# Nanobody substitutions at the interface with a Pseudomonas cation transporter

The target is a cation transporter from Pseudomonas, possibly a single domain of it.

Target sequence: MRLHELPLAVQAGQVKSLELISLEGGTYILTAVTAGNPLSVKDDNGVVLRLRSVEHARDLLQGVPELPFQLVHAEAHDQMCGMPPAASEPLRVPIAMRSAW

Starting nanobody, numbered sequentially along the chain: QVQLVESVGGLVQPGDSLRLSCAASGPDTSLYNYAWFRQVPGKEREFVSHINVFLQTTYADSVEGRFTISRDSAKRTVYLQMNTLAPEDTAAYYCAAKLRYSRYPGDPSEYESWGQGTLVTVSS

Backbone model:
Amino acid sequence: MRLHELPLAVQAGQVKSLELISLEGGTYILTAVTAGNPLSVKDDNGVVLRLRSVEHARDLLQGVPELPFQLVHAEAHDQMCGMPPAASEPLRVPIAMRSAW
Amino acid sequence: QVQLVESVGGLVQPGDSLRLSCAASGPDTSLYNYAWFRQVPGKEREFVSHINVFLQTTYADSVEGRFTISRDSAKRTVYLQMNTLAPEDTAAYYCAAKLRYSRYPGDPSEYESWGQGTLVTVSS
Repeated sequence: MRLHELPLAVQAGQVKSLELISLEGGTYILTAVTAGNPLSVKDDNGVVLRLRSVEHARDLLQGVPELPFQLVHAEAHDQMCGMPPAASEPLRVPIAMRSAW
Repeated sequence: QVQLVESVGGLVQPGDSLRLSCAASGPDTSLYNYAWFRQVPGKEREFVSHINVFLQTTYADSVEGRFTISRDSAKRTVYLQMNTLAPEDTAAYYCAAKLRYSRYPGDPSEYESWGQGTLVTVSS
């Protein structure tokens, strides 16, 4: 989903919630939860947006209608031995979509 | 911060069209909001147009219907298409950028990065 499409998609009820996924290196990606599979939010070139902080995401989302918003920590990938990951789900924490100020 | 460089302006006649471009460089250029301002010597900078990350646009009343702002993230470039130019459009035009959401896009103090300016002259 392109970033410029997001406000209208939310307004039309096509997006049920947003997830902010924390990646290694202190960057974040934004995912729109729809009736289908989750869709990464991308720039106009189809490149997945990388955000600098939770506050950067909240500031950006001031242009998007308010809806449920969660912080998600990405699971570690087992890149060394190929063992299946532990049967654990990613941590999801509901967070405010607007700054408390 | 992003760095901004405007295209060369020009000398045109009333009724002509001109397209300005603003090349942005640096990290995260696709996440910035961009604007055009203009300044006549001896006056304060005047808001012209703004475009946000959602491609939503705002125009000063004096240019609405004649000017069009656009952005091309692949080229890291912001454009100002100026149609039906009049002598009152003569000014130095400045590209500006801010990372934060633009509640009041017409306030020049909210912009963190500015181009060097380019002169547009409309004469008969």

All structures and binding effects here are computed estimates that await experimental confirmation.

## Step 1. R to T at position 100

The binder's R100, in CDR3, only grazes target D59. Compared with the starting design, the threonine variant probably binds far less strongly. It has no reliable pose, and so faint an original contact does not explain the loss.

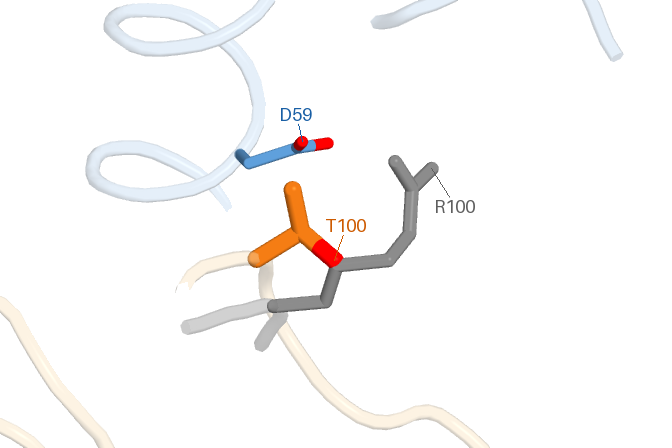
R to T at position 100 beside target D59, with the old side chain gray, the new one orange and target residues blue. Here and below, any dashes link polar atoms that lie close in one sampled model; only those that persist from model to model count as bonds in the text.

## Step 2. F to L at position 54

The binder's F54, in CDR2, rests against target L3, H4, P7, G63 and V64. The predicted change in binding is a large decrease, and the variant cannot be placed with confidence. Leucine is still hydrophobic but may be too small to span this patch.

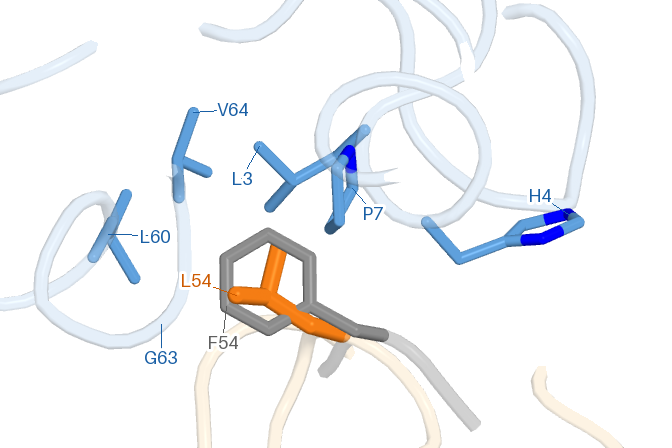
F to L at position 54, with target L3, H4, P7, L60, G63 and V64.

## Step 3. R to E at position 100

This substitution reverses the charge of binder R100, at the fringe of target D59. Predicted affinity is much lower than that of the starting design. The pose is uncertain, though repulsion between glutamate and D59 could contribute.

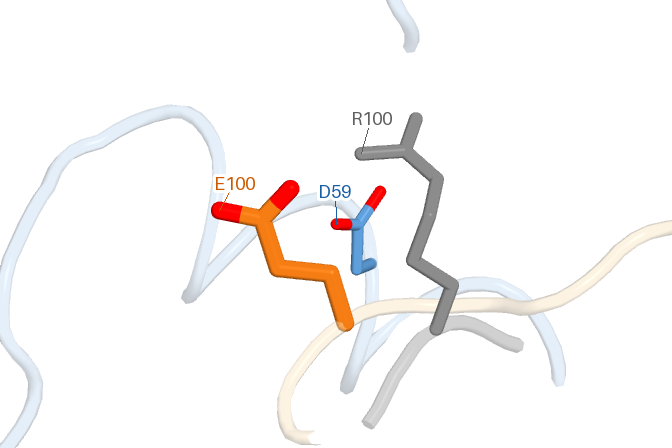
R to E at position 100, with target D59.

## Step 4. F to E at position 54

A carboxylate replaces the binder ring that contacts target L3, H4, P7, G63 and V64. The computed outcome is a large loss of binding, with no dependable pose. Burying a charge against this mostly nonpolar surface is likely to be costly.

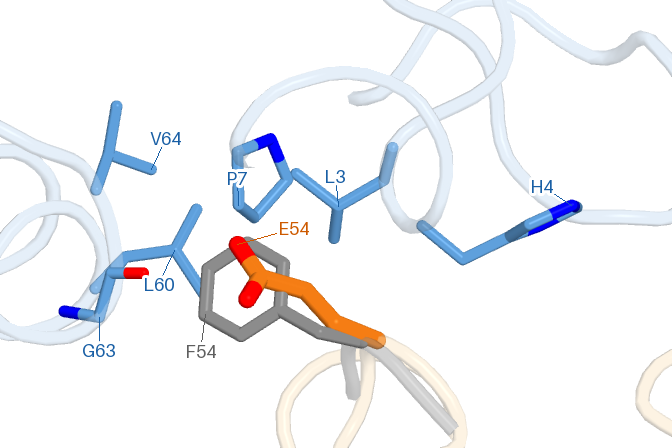
F to E at position 54, overlaid on the earlier pose, with target L3, H4, P7, L60, G63 and V64.

## Step 5. F to W at position 54

Tryptophan offers a larger aromatic group where binder F54 meets target L3, H4, P7, G63 and V64. Introducing it is expected to lower binding sharply. No clear binding mode emerges, suggesting that the patch depends on phenylalanine's particular size and shape.

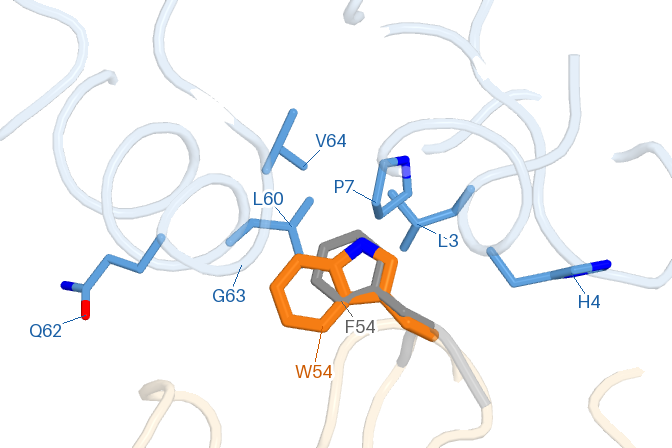
F to W at position 54, with target L3, H4, P7, L60, Q62, G63 and V64.

## Step 6. Y to P at position 101

The binder's Y101, in CDR3, makes a backbone hydrogen bond to target D59 and lies against D59, Q62 and G63. The proline variant probably binds much more weakly, and its placement is unresolved. Proline removes the aromatic ring and constrains the backbone, either of which could matter.

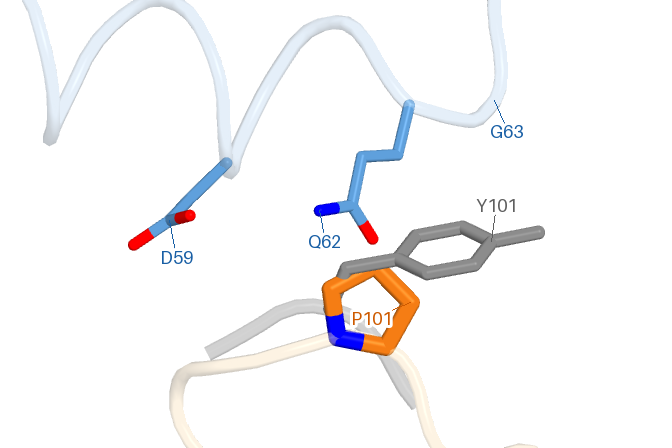
Y to P at position 101, with target D59, Q62 and G63.

## Step 7. V to Q at position 53

The binder's V53, in CDR2, nestles against target L3 and L60. The modelled effect on binding is a steep decrease, without a trustworthy pose. A longer, polar side chain presumably fits poorly between two leucines.

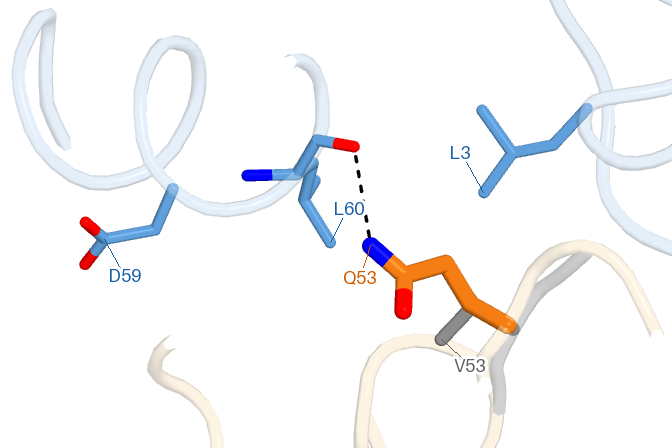
V to Q at position 53, with target L3, D59 and L60.

## Step 8. R to Y at position 100

An aromatic ring replaces binder R100, which only brushes target D59. Predicted affinity is higher than that of the starting design, and this variant becomes the best design so far.

Y100 hydrogen-bonds to target H56 and packs against H56, D59 and L60. Binder L31 also gains contact with L60, while Y101 loses its backbone hydrogen bond to D59. The gain likely comes from a ring that covers the helix surface and carries a hydrogen-bonding hydroxyl, a combination that arginine, threonine and glutamate lack.

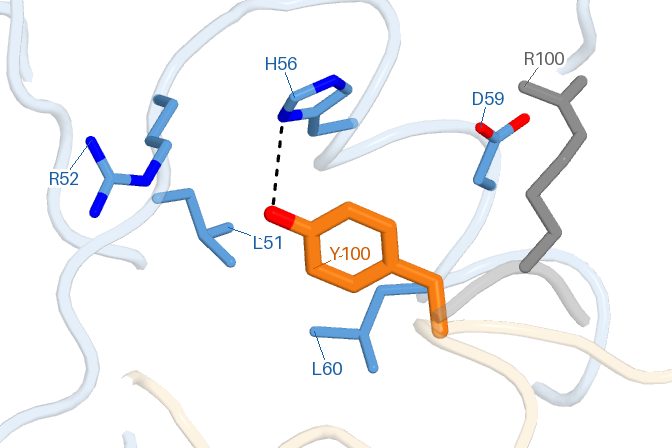
R to Y at position 100, with target L51, R52, H56, D59 and L60.

## Step 9. S to L at position 30

In the best design so far, which carries Y100, the binder's S30 in CDR1 lightly touches target D43 and L49. The computed outcome of this substitution is a large loss of binding. No reliable pose is found, perhaps because leucine crowds the target loop.

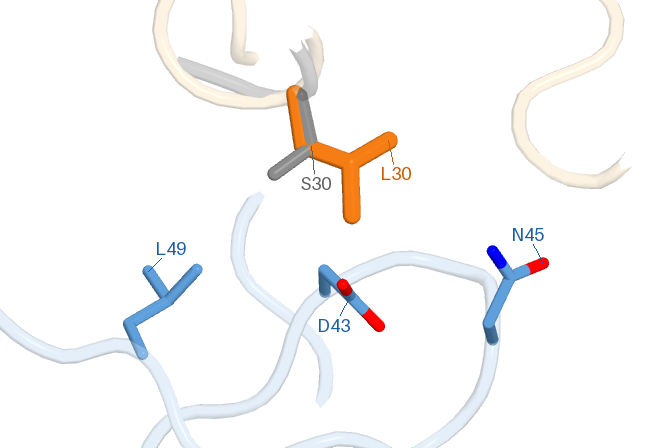
S to L at position 30, overlaid on the earlier pose, with target D43, N45 and L49.

## Step 10. Y to T at position 101

Binder Y101 now leans on target Q62. Introducing threonine is expected to lower binding greatly, and the complex is left undefined. Since both proline and threonine fare poorly, the tyrosine side chain seems more important than the backbone hydrogen bond lost in step 8.

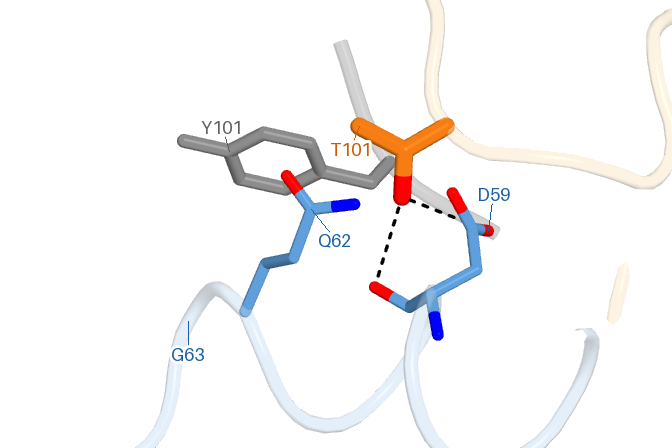
Y to T at position 101, with target D59, Q62 and G63.

## Step 11. S to G at position 30

This substitution removes the side chain of binder S30, which skims target D43 and L49. The variant probably binds about as strongly as the best design so far, and serine is kept.

G30 makes no persistent target contact. Binder L31 loses its contact with target L60, and binder A74 its backbone hydrogen bond to target N45. The serine side chain and these contacts appear dispensable here.

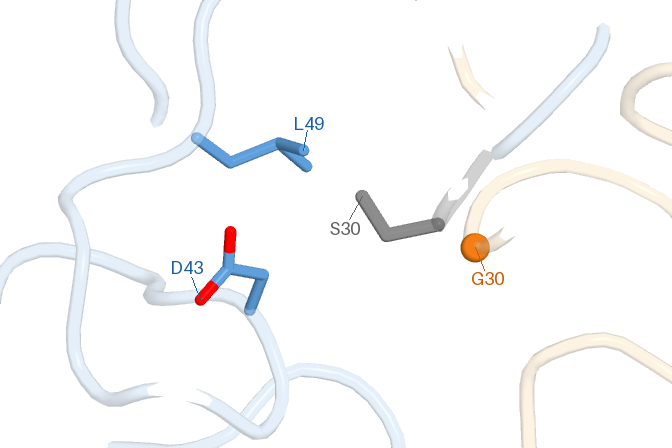
S to G at position 30, with target D43 and L49.

## Step 12. S to D at position 30

Aspartate adds a negative charge where binder S30 grazes target D43 and L49. The predicted change in binding is a large decrease. The variant has no settled pose, and repulsion from D43 is a plausible cause.

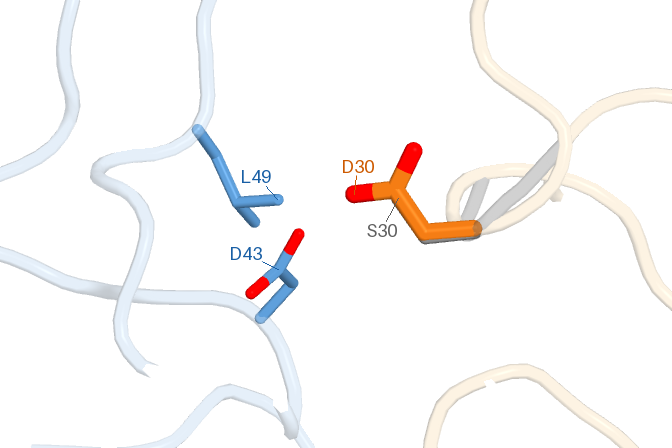
S to D at position 30, overlaid on the earlier pose, with target D43 and L49.

## Step 13. S to Y at position 30

A ring replaces binder S30 at the edge of target D43 and L49. Predicted affinity is far below that of the best design so far, and the placement is unreliable. Together with the leucine result, this suggests little room beside the loop.

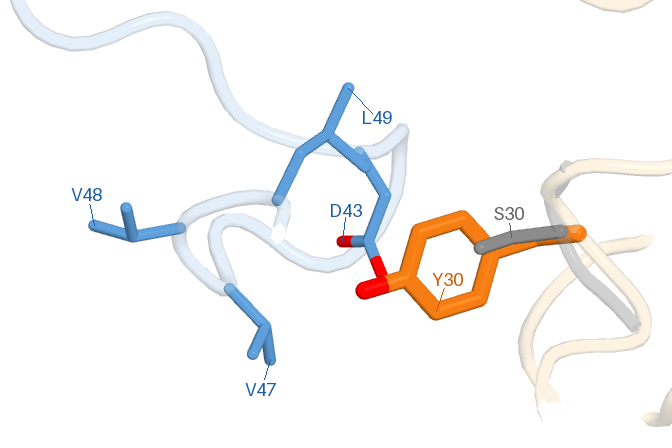
S to Y at position 30, overlaid on the earlier pose, with target D43, V47, V48 and L49.

## Step 14. V to F at position 53

Phenylalanine enlarges the hydrophobic group where binder V53 meets target L3 and L60. The modelled outcome is a severe loss of binding, with no convincing pose. Like glutamine, the ring may exceed the available space.

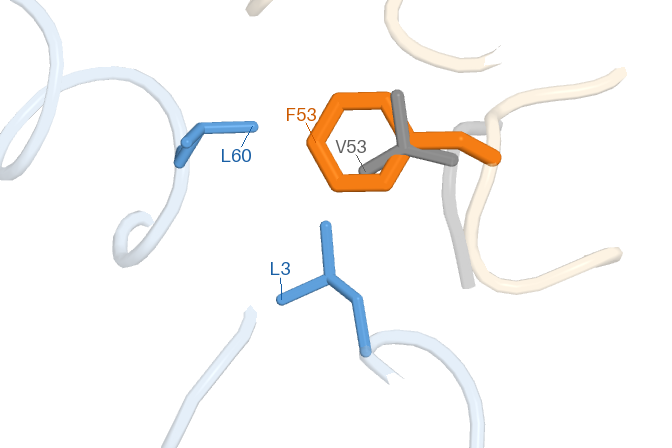
V to F at position 53, with target L3 and L60.

## Step 15. F to W at position 54

The substitution from step 5 is repeated with Y100 present, where binder F54 still contacts target L3, H4, P7, G63 and V64. Introducing tryptophan is expected to lower binding sharply. The pose is again uncertain, so Y100 does not appear to offset the likely misfit.

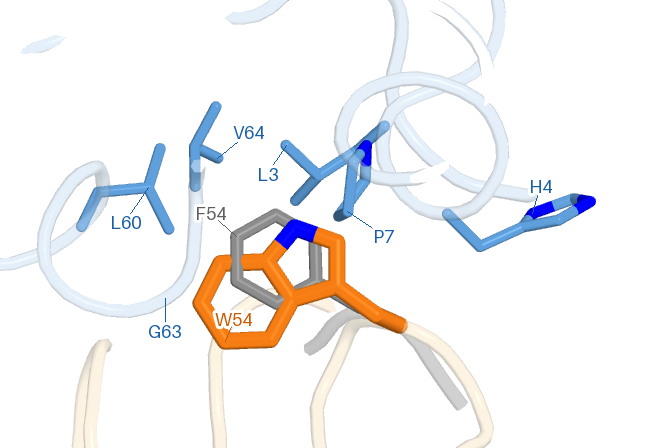
F to W at position 54 alongside binder Y100, with target L3, H4, P7, L60, G63 and V64.

## Step 16. L to E at position 31

The binder's L31, in CDR1, sits against target L49 and L60. The glutamate variant probably binds far less strongly and cannot be positioned reliably. A charged group is likely a poor replacement in this cluster of leucines.

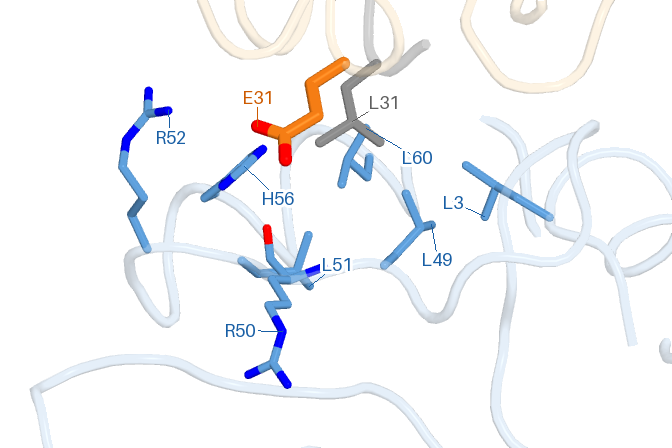
L to E at position 31, with target L3, L49, R50, L51, R52, H56 and L60.

## Step 17. V to G at position 53

Glycine removes the binder side chain that contacts target L3 and L60. The computed change in binding is a large decrease, with no well-defined complex. Lost packing or a looser loop may be responsible, and the three substitutions here suggest a close fit for valine.

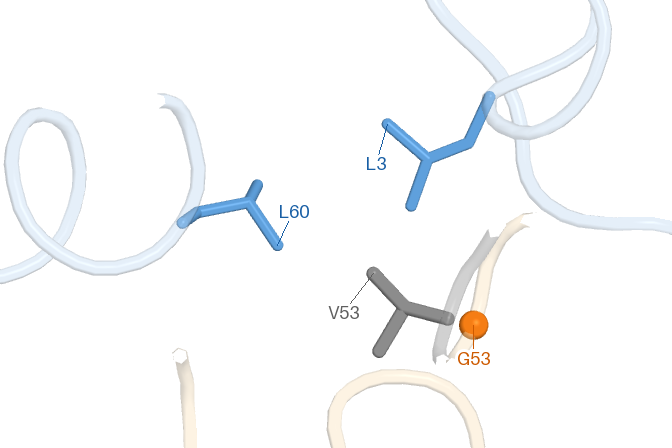
V to G at position 53, overlaid on the earlier pose, with target L3 and L60.

## Step 18. L to M at position 99

The binder's L99, in CDR3, has no lasting contact with the target. With methionine, predicted affinity is higher than that of the best design so far, and M99 is carried forward with Y100. It only brushes target R52 and D59. Its flexible chain may reach the surface more easily, but such light contacts do not fully explain the gain.

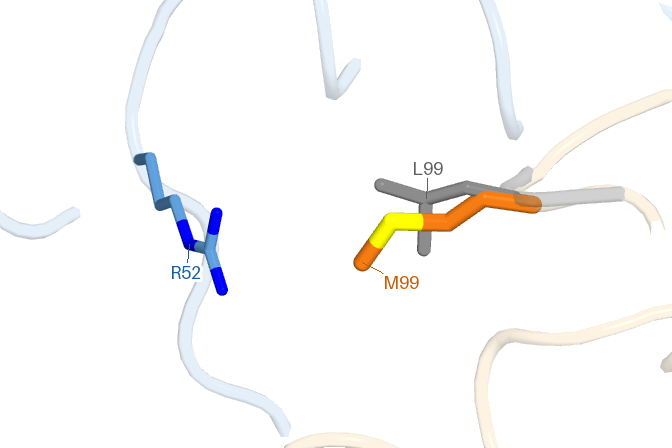
L to M at position 99, with target R52.

## Step 19. S to T at position 30

With M99 and Y100 in place, binder S30 rests against target D43. The predicted outcome of adding a methyl group is improved binding, and T30 is retained. It touches target D43 and N45 only lightly, so contacts do not account for the gain. Threonine stays small and neutral, and its branching may steady CDR1.

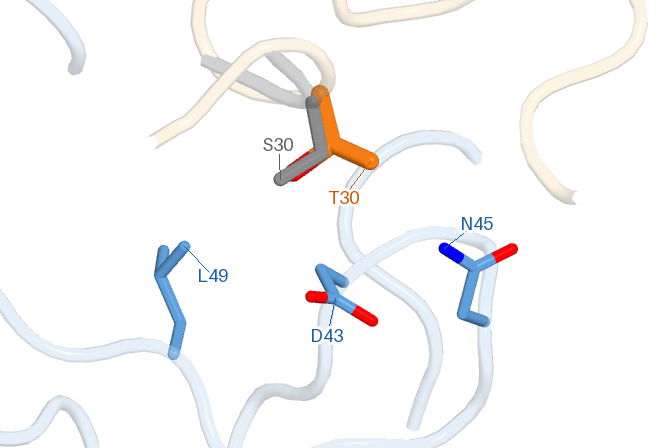
S to T at position 30, with target D43, N45 and L49.

## Final design and target preferences

The best design overall carries T30, M99 and Y100. It has a confidently modelled interface and is predicted to bind far more strongly than the starting nanobody.

Final sequence: QVQLVESVGGLVQPGDSLRLSCAASGPDTTLYNYAWFRQVPGKEREFVSHINVFLQTTYADSVEGRFTISRDSAKRTVYLQMNTLAPEDTAAYYCAAKMYYSRYPGDPSEYESWGQGTLVTVSS

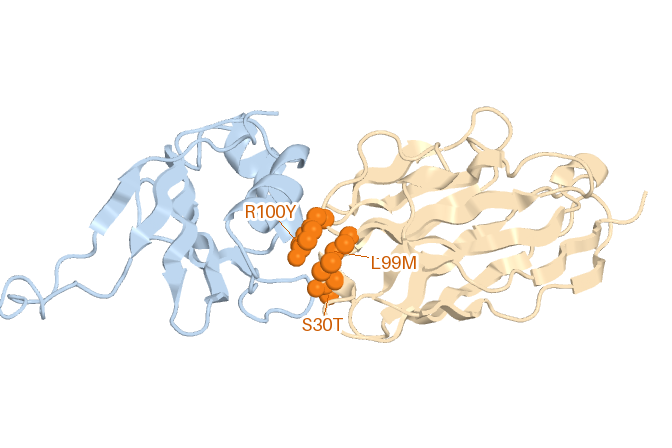
The final complex, with the target pale blue, the binder pale orange and side chains that differ from the start as orange spheres.

The predictions favor a closely fitted hydrophobic core in the binder: phenylalanine at 54 against target L3, H4, P7, G63 and V64, valine at 53 against L3, and leucine at 31 against L49 and L60. In CDR3 they favor tyrosine at 100 for packing and a hydrogen bond to target H56, tyrosine at 101 against Q62 and G63, and methionine over leucine at 99. Position 30 suits a small, neutral residue, preferably threonine.

Other modelled contacts are untested by substitution. Binder D28 forms a salt bridge with target R52, and binder L55 contacts target H4. Binder S73, the A74 backbone and R103 hydrogen-bond to target D44, N45 and Q62, respectively.

The predictions argue against acidic residues at binder positions 30, 31, 54 and 100, bulky groups at 30, larger or smaller side chains at 53 and 54, threonine at 100, and proline or threonine at 101.